# A nanobody against a Ruegeria phosphopantetheine-binding protein

The target was a phosphopantetheine-binding protein from Ruegeria, possibly one domain of it: MEKRPTLETIRKDVLSFLDDVPDDHENLLDYGLNSIEFMTLVARWEAKGIRADFNSLARNPTMGAILSVLGDQLAAAGDLIDG

The starting binder was a 125-residue nanobody: QVQLVESGGGLVQTGGSLRLSCAASGRTPLIVAYGWFRQAPGKEREFVSSIDTSGRHTFYANSVKGRFTISRDNAKNTVYLQMNSLKAEDTAVYYCAALEEGYDEDGRKVMEFYWGQGTQVTVSS

The two are predicted to dock like this:
């Protein structure tokens, strides 16, 4: 069985573009995440079946917002995955 | 104030090719990336491909890698999606998107997507 994405996986994806770990409320653009890296994250998450409101995330690009928005989707999908 | 207009959609047989175009107008200097998304009947909009404004960094959804190619012309106001080896599952409305970097009312850096109206691609057997 292929592994489903987890919040730990999502966090690692974001951190792969950064040298330091920002606090969850800090703007990732201020920590060096650029627009191309953001689009890379979108593509990775879409390939794993995550369908998030990426416009909302683009307006508030923080670790906390990402984990909250995608975590809600993963929790809902988790109820359906083992079918 | 960015306007995106897609063209090039249509009906094509499985295995065929289409080339989509997206013309950008308005205040384009703030745009840092362009992308293509698609929405099939009964599905949510999904990412297809993106390219930065330099043209050097491209990204593709796994479902289209090797079949689709995103590019940008030298004037840098038009983005293309070359779609080859089309399959029935590629049937969708294809939307051009532009990603703008800016600042919100509190002075924080933000990004915002701008969307075109979409162009229909239909792949028949």
């Amino acid at each position: 069985m292929e592994k489903r994405p987890t919040l730990e996986t999502i966090r690692k994806d974001v951190l792969s573009f950064l040298d330091d770990v920002p606090d969850d409320h800090e703007n990732l653009l201020d920590y060096g995440l650029n627009s191309i890296e953001f689009m890379t994250l979108v593509a990775r998450w879409e390939a794993k079946g995550i369908r998030a409101d990426f416009n909302s995330l683009a307006r508030n690009p923080t670790m906390g917002a990402i984990l909250s928005v995608l975590g809600d989707q993963l929790a809902a999908a988790g109820d359906l995955i083992d079918g | 104030q960015v306007q995106l207009v897609e063209s090039g959609g249509g009906l094509v047989q499985t295995g065929g090719s289409l080339r989509l175009s997206c013309a950008a107008s308005g205040r384009t200097p703030l745009i840092v990336a362009y992308g293509w998304f698609r929405q099939a009947p009964g599905k949510e909009r999904e990412f297809v491909s993106s390219i930065d404004t330099s043209g050097r960094h491209t990204f593709y959804a796994n479902s289209v890698k090797g079949r689709f190619t995103i590019s940008r012309d030298n004037a840098k106001n038009t983005v293309y999606l070359q779609m080859n080896s089309l399959k029935a599952e590629d049937t969708a409305v294809y939307y051009c998107a532009a990603l703008e970097e800016g600042y919100d009312e509190d002075g924080r850096k933000v990004m915002e997507f701008y969307w075109g109206q979409g162009t229909q691609v239909t792949v028949s057997s």

The site was mostly helical. The target's helices presented the hydrophobic L29, I36, F38, M39, V42 and F54, along with polar residues such as D30, S35, E46, N55 and R59, while its loops contributed N27, R51, N60 and P61, among others. Numbering is sequential along each chain, with no antibody scheme applied.

All structures and outcomes here came from computation, and none was measured. Each mutant was compared with its parent, the best design up to that point. The starting nanobody had no reliably modelled position on the target.

## The CDR loops and the surface around target L29 and S35

The first mutant combined A to S at position 33, in CDR1, with K to R at position 109, in CDR3, and was predicted to strengthen binding. A defined complex appeared, with binder S33 hydrogen-bonded to target S35. Binder R109 lay against target L29, hydrogen-bonded to its backbone and formed a salt bridge with target D30, while its own backbone bonded to target N27. Either the new hydroxyl or the arginine's broad guanidinium group could have mattered. This became the parent.

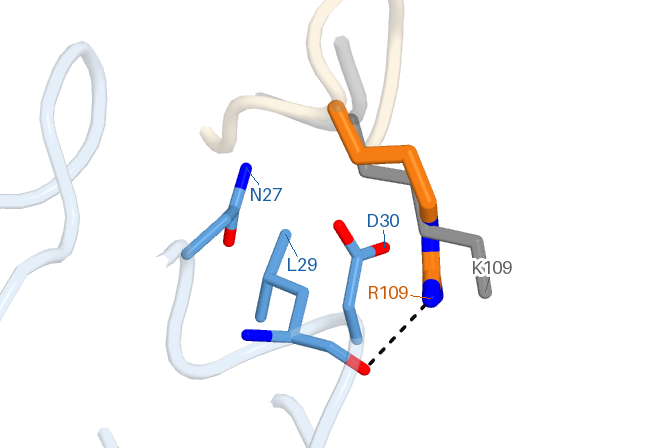
K to R at binder position 109 beside target N27, L29 and D30, with the old side chain gray, the new one orange and target residues blue. Throughout, dashed lines are the polar contacts of just the one model drawn; only those that persist from model to model count as bonds in the text.

Changing H to L at position 57, in CDR2, and M to V at position 111, in CDR3, weakened predicted binding and left the placement uncertain. Binder H57 had only grazed target I36. M111, however, had nestled among target L29, S35, F38, A58 and P61, pairing its backbone with those of A58 and R59. A short, branched valine probably could not fill that space, although the two mutations were not separated.

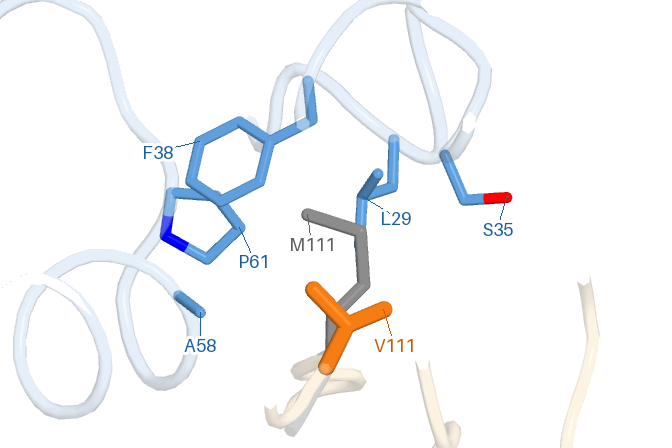
M to V at binder position 111, with target L29, S35, F38, A58 and P61.

S to L at position 33 together with E to D at position 101 was predicted to weaken binding greatly. No dependable complex remained. Leucine could not make the hydrogen bond from binder S33 to target S35, and aspartate shortened a CDR3 side chain that had just reached target L29 and S35. Either change might have disturbed this polar spot.

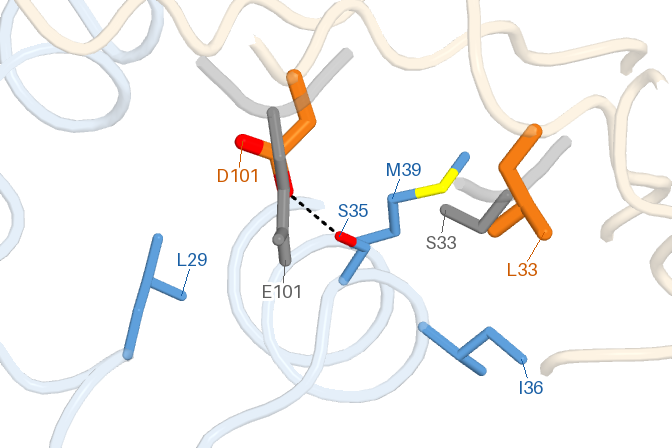
S to L at binder position 33 and E to D at 101, near target L29, S35, I36 and M39.

On its own, R to V at position 109 was predicted to weaken binding, and the nanobody lost its defined position. Valine could offer neither the side-chain hydrogen bond to the backbone of target L29 nor the charge that had paired with D30. This suggested that the spot called for a long, polar side chain.

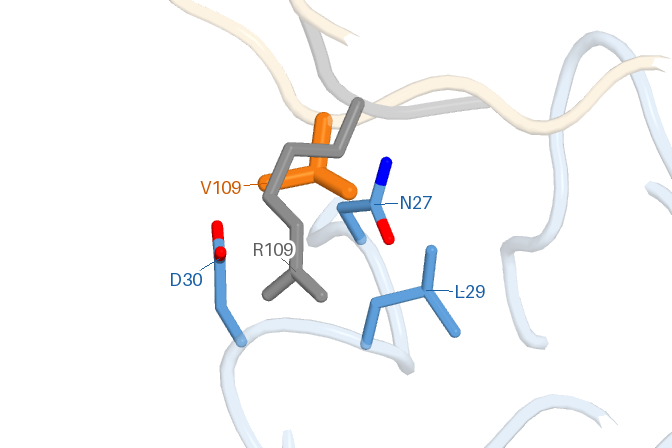
R to V at binder position 109, with target N27, L29 and D30.

Predicted binding also weakened with S to D at position 33 plus R to F at position 109, and again the placement was unreliable. Phenylalanine had the bulk to cover target L29 but none of arginine's polar chemistry. Aspartate, meanwhile, put a charge where serine had bonded to target S35, so this mutant alone could not say which was responsible.

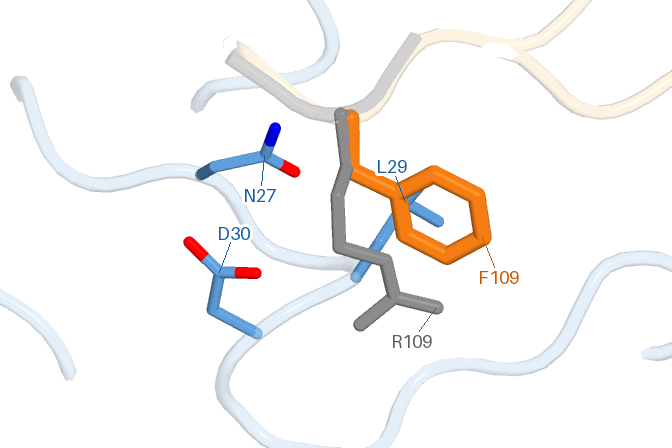
R to F at binder position 109, with target N27, L29 and D30.

The mutant carrying R to P at position 108 and R to A at position 109 was likewise expected to bind more weakly, with no settled complex. Binder R108 had merely brushed target N27, but proline could have constrained the loop, and alanine removed the neighbouring arginine's reach toward target L29 and D30.

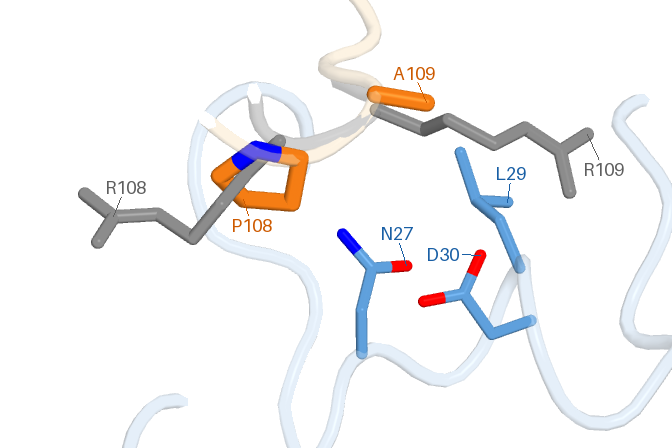
R to P at binder position 108 and R to A at 109, beside target N27, L29 and D30.

## The surface around target I36 and M39

A large predicted weakening followed S to A at position 50, in CDR2, with L to K at position 99, in CDR3. The nanobody could no longer be placed with confidence. Binder S50 had been at the fringe of target I36, whereas L99 had rested on S35 and M39. Burying a lysine charge against methionine seemed the likelier cause, though it was not isolated.

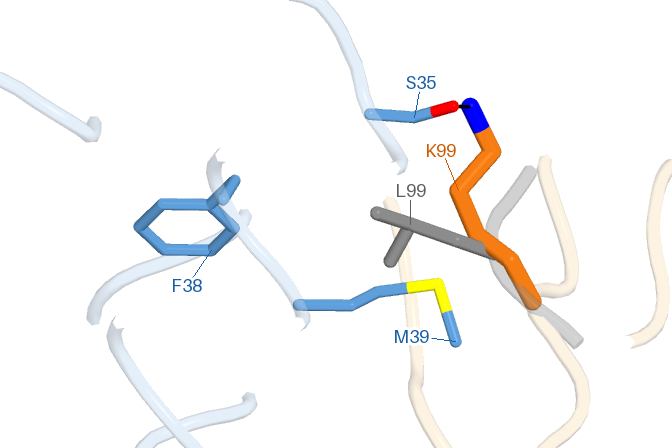
L to K at binder position 99, with target S35, F38 and M39.

S to I at position 50 left predicted binding about the same. Isoleucine turned a glancing contact with target I36 into packing against both I36 and M39, yet this brought no evident benefit, and the parent was retained. It did show that the serine hydroxyl was dispensable.

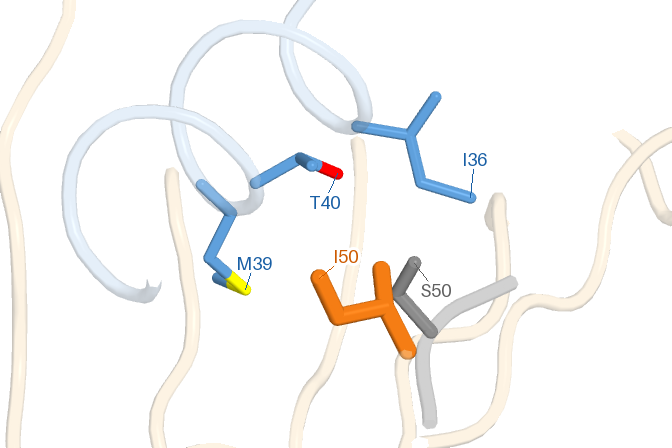
S to I at binder position 50, with target I36, M39 and T40.

L to V at position 99, paired with G to F at position 102, was predicted to strengthen binding. Valine kept leucine's contacts with target S35 and M39, so a smaller hydrophobic residue sufficed. Phenylalanine just reached target R59, where glycine had made no lasting contact. These modest differences did not explain the gain or assign it to either mutation. Both were carried forward.

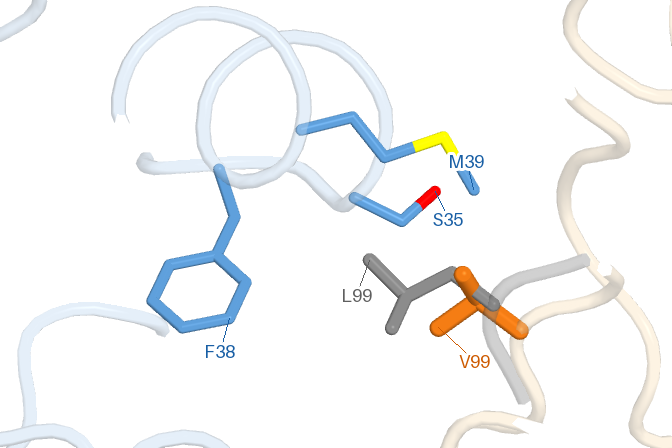
L to V at binder position 99, with target S35, F38 and M39.

## Residues bordering target S35 and N27

Made alone, S to D at position 33 had little effect on predicted binding and was not kept. Aspartate preserved the hydrogen bond to target S35 and added packing against S35 and I36. The position thus accepted another small hydrogen-bonding residue. In hindsight this pointed to F109 as the problem in the earlier pair, though the parent had since changed.

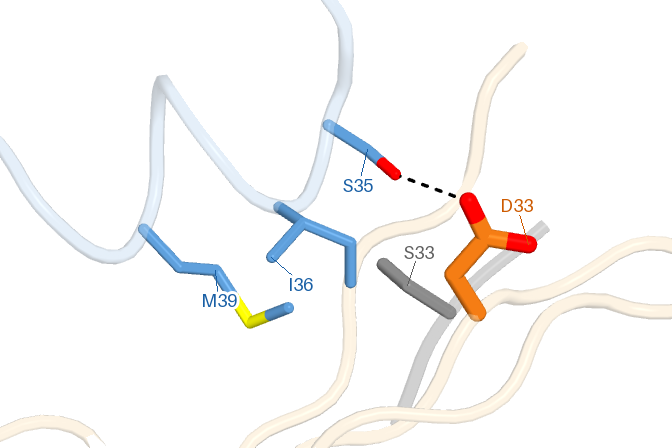
S to D at binder position 33, with target S35, I36 and M39.

Predicted binding was also essentially unchanged by R to H at position 108. Arginine had skimmed target N27 and N60, and histidine skimmed only N27. Unlike its neighbour at 109, this binder side chain appeared peripheral. The parent stayed.

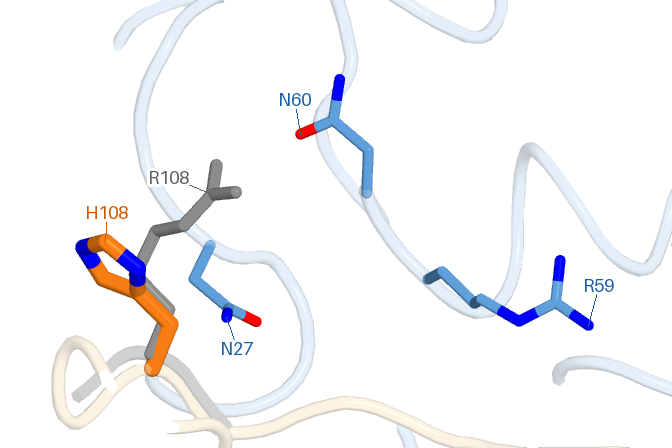
R to H at binder position 108, with target N27, R59 and N60.

V to D at position 32, in CDR1, with H to I at position 57 was predicted to strengthen binding greatly. Neither new residue did much directly: D32 grazed target S35 as valine had, and I57 lost histidine's faint contact with target I36.

Elsewhere, binder S33 now packed against target S35 and hydrogen-bonded to the backbone of I36, and framework F37 met target V42. Binder V99 drew away from target M39, and binder M111 from target S35. The gain may have come from a reseating of the nanobody, with neither mutation separately creditable. This became the new parent.

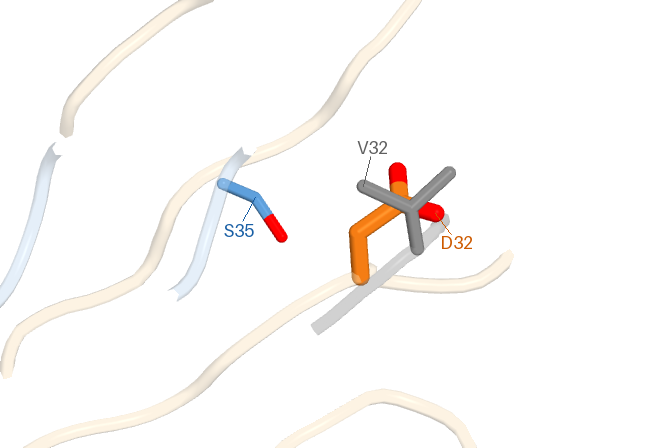
V to D at binder position 32, beside target S35.

## CDR3 and the surface from target F38 to R59

Y to R at position 34 and F to S at position 113 together weakened predicted binding. Both residues at binder position 34 only grazed target M39. The ring of binder F113, however, had packed against target F38, V42 and F54. Serine kept the backbone hydrogen bond to target N55 and added another bond to it, but left the hydrophobic patch uncovered, and binder F37 also parted from target V42. The lost packing probably outweighed the new polar contacts.

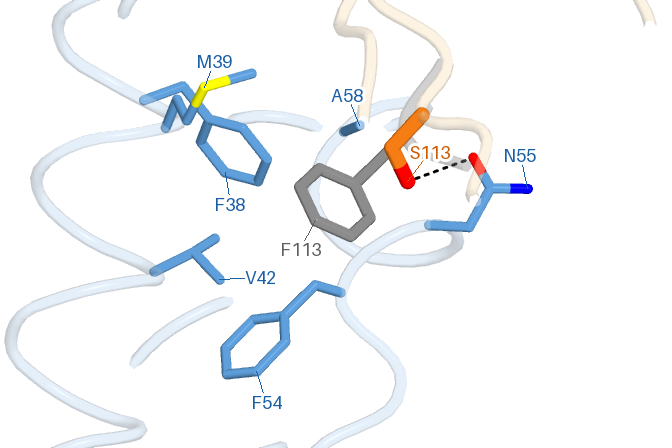
F to S at binder position 113, with target F38, M39, V42, F54, N55 and A58.

With R to K at position 109 and F to V at position 113, predicted binding weakened sharply. Lysine retained the backbone bond to target N27 and the packing on L29, but not the hydrogen bond to the L29 backbone. Valine made only marginal contact with target N55 and A58, losing phenylalanine's packing and backbone bond. Hydrophobicity without the ring's size was apparently insufficient, although the lysine may have shared the blame.

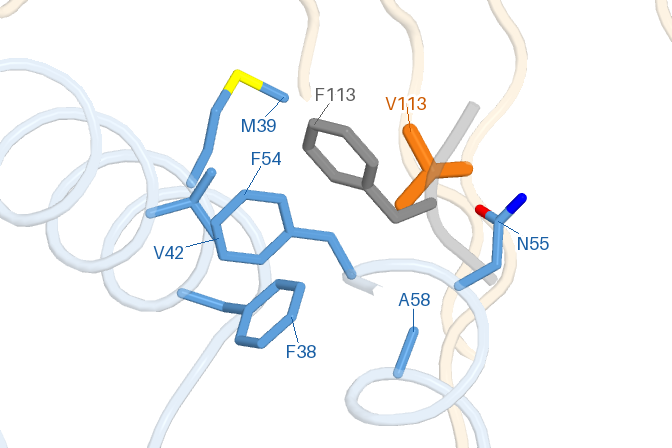
F to V at binder position 113, with target F38, M39, V42, F54, N55 and A58.

E to R at position 112 was predicted to weaken binding. The glutamate had lain along target R59 and formed a salt bridge with it, whereas arginine brought two positive charges together. Farther away, binder S33 lost its bond to the backbone of target I36, suggesting that the disturbance spread across the interface.

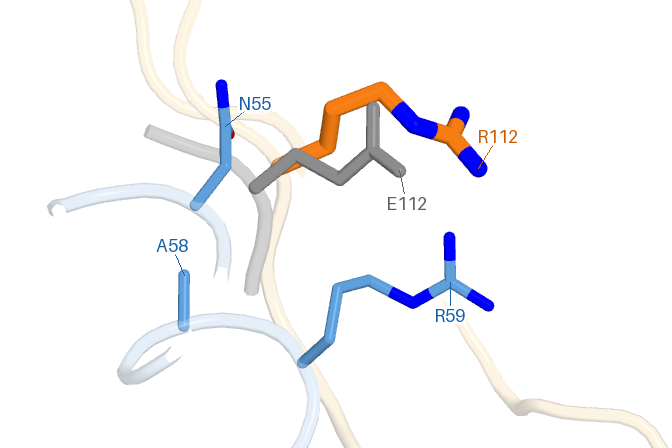
E to R at binder position 112, with target N55, A58 and R59.

Y to S at position 34 with I to L at position 51 made no appreciable difference to predicted binding. Old and new residues alike only brushed the target, position 34 at M39 and position 51 at I36. Tolerance of serine at 34 added to the suspicion that F113 had been the important loss earlier. The parent was kept.

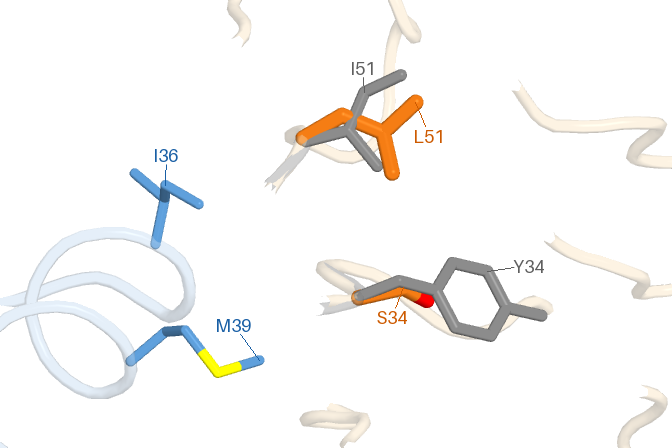
Y to S at binder position 34 and I to L at 51, near target I36 and M39.

For E to Q at position 112, the prediction was much weaker binding. Glutamine, similar in size but uncharged, lost both the salt bridge and the packing with target R59 and merely grazed N55. A salt bridge regained between binder R109 and target D30 did not compensate. Together, the two substitutions at 112 argued for a negative charge there, though the contacts did not explain why glutamine fared worse than arginine.

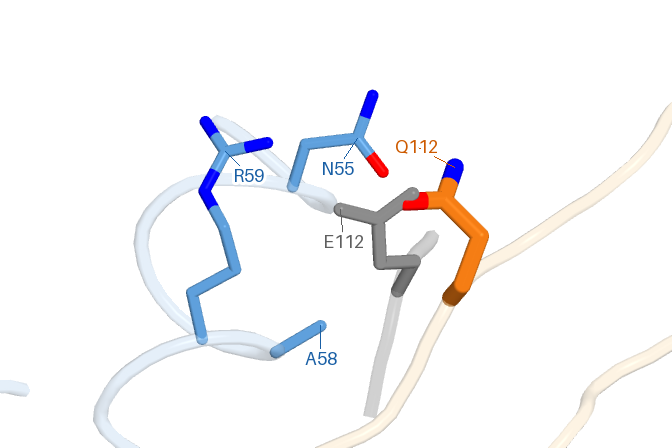
E to Q at binder position 112, with target N55, A58 and R59.

## Along the CDR3 loop

E to V at position 100 was predicted to strengthen binding and was carried forward. Neither residue made a persistent contact with the target, so the interface offered no direct explanation. Valine may have favored the loop's bound shape, or removing a negative charge may have helped near an acidic protein.

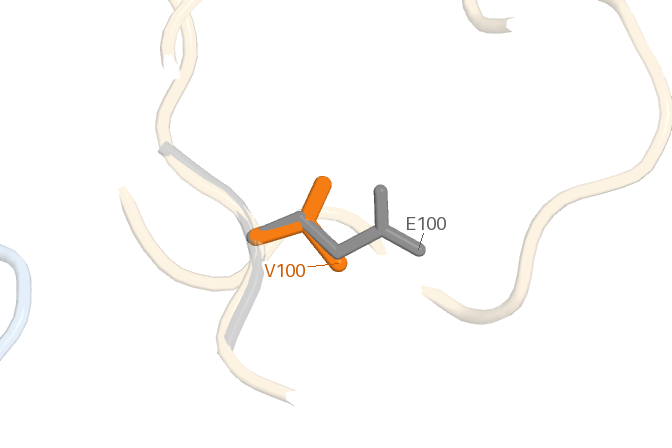
E to V at binder position 100, with no target residue close enough to be drawn.

I to M at position 57 combined with V to D at position 110 weakened predicted binding. Methionine gained packing against target I36. Aspartate formed a salt bridge with target R59 and a hydrogen bond to the backbone of N60, but gave up valine's contact with P61. Binder S33 also lost its packing on target S35 and its bond to the I36 backbone. The attractive local contacts may have come at the expense of the overall fit, and neither mutation was kept.

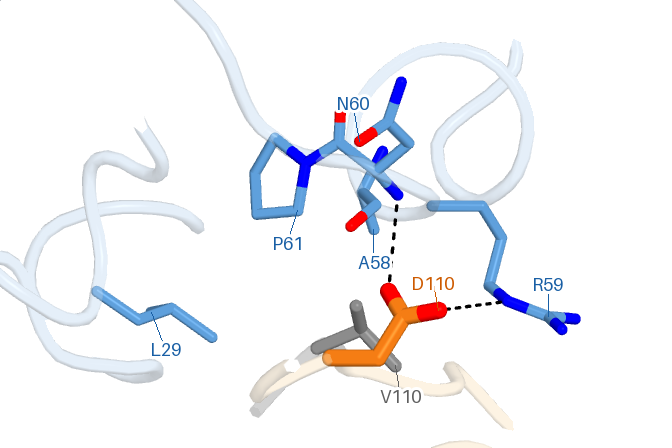
V to D at binder position 110, with target L29, A58, R59, N60 and P61.

## The resulting interface

The best design overall was the mutant that introduced V100. It carried D32, S33, I57, V99, V100, F102 and R109, had a confidently modelled interface, and was predicted to bind far more strongly than the start.

Its sequence was: QVQLVESGGGLVQTGGSLRLSCAASGRTPLIDSYGWFRQAPGKEREFVSSIDTSGRITFYANSVKGRFTISRDNAKNTVYLQMNSLKAEDTAVYYCAAVVEFYDEDGRRVMEFYWGQGTQVTVSS

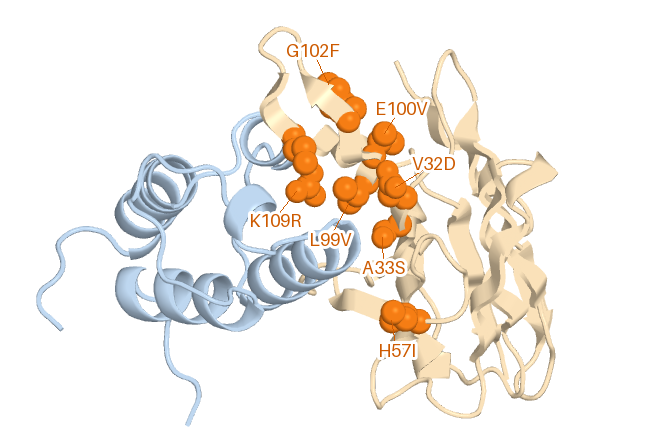
The final complex, with the target pale blue, the binder pale orange and side chains that differ from the start as orange spheres.

The predictions favored a binder anchored by CDR3 positions 109 to 113. That meant arginine at 109 against target L29 and its backbone, a long hydrophobic methionine at 111 among target L29, F38 and A58, glutamate at 112 opposite target R59, and an aromatic ring at 113 over target F38, M39, V42 and F54. The evidence was cleanest for 109 and 112, which were mutated alone.

Around target S35 and I36, the predictions favored a small hydrogen-bonding residue at binder position 33 and accepted leucine or valine at 99. They also preferred valine at 100 and the pairing of D32 with I57, despite little direct contact. The framework, never mutated, completed the interface: binder F37, F47 and W115 covered the helix running from target M39 to E46, while binder E44 and R45 formed salt bridges with target R51 and E46.

Best avoided, on these predictions, were removing or reversing the charge at 112, hydrophobic replacements at 109 and, less certainly, smaller residues at 111 or 113 and lysine at 99. Extra contacts at 50, 57 or 110 did not come with stronger predicted binding.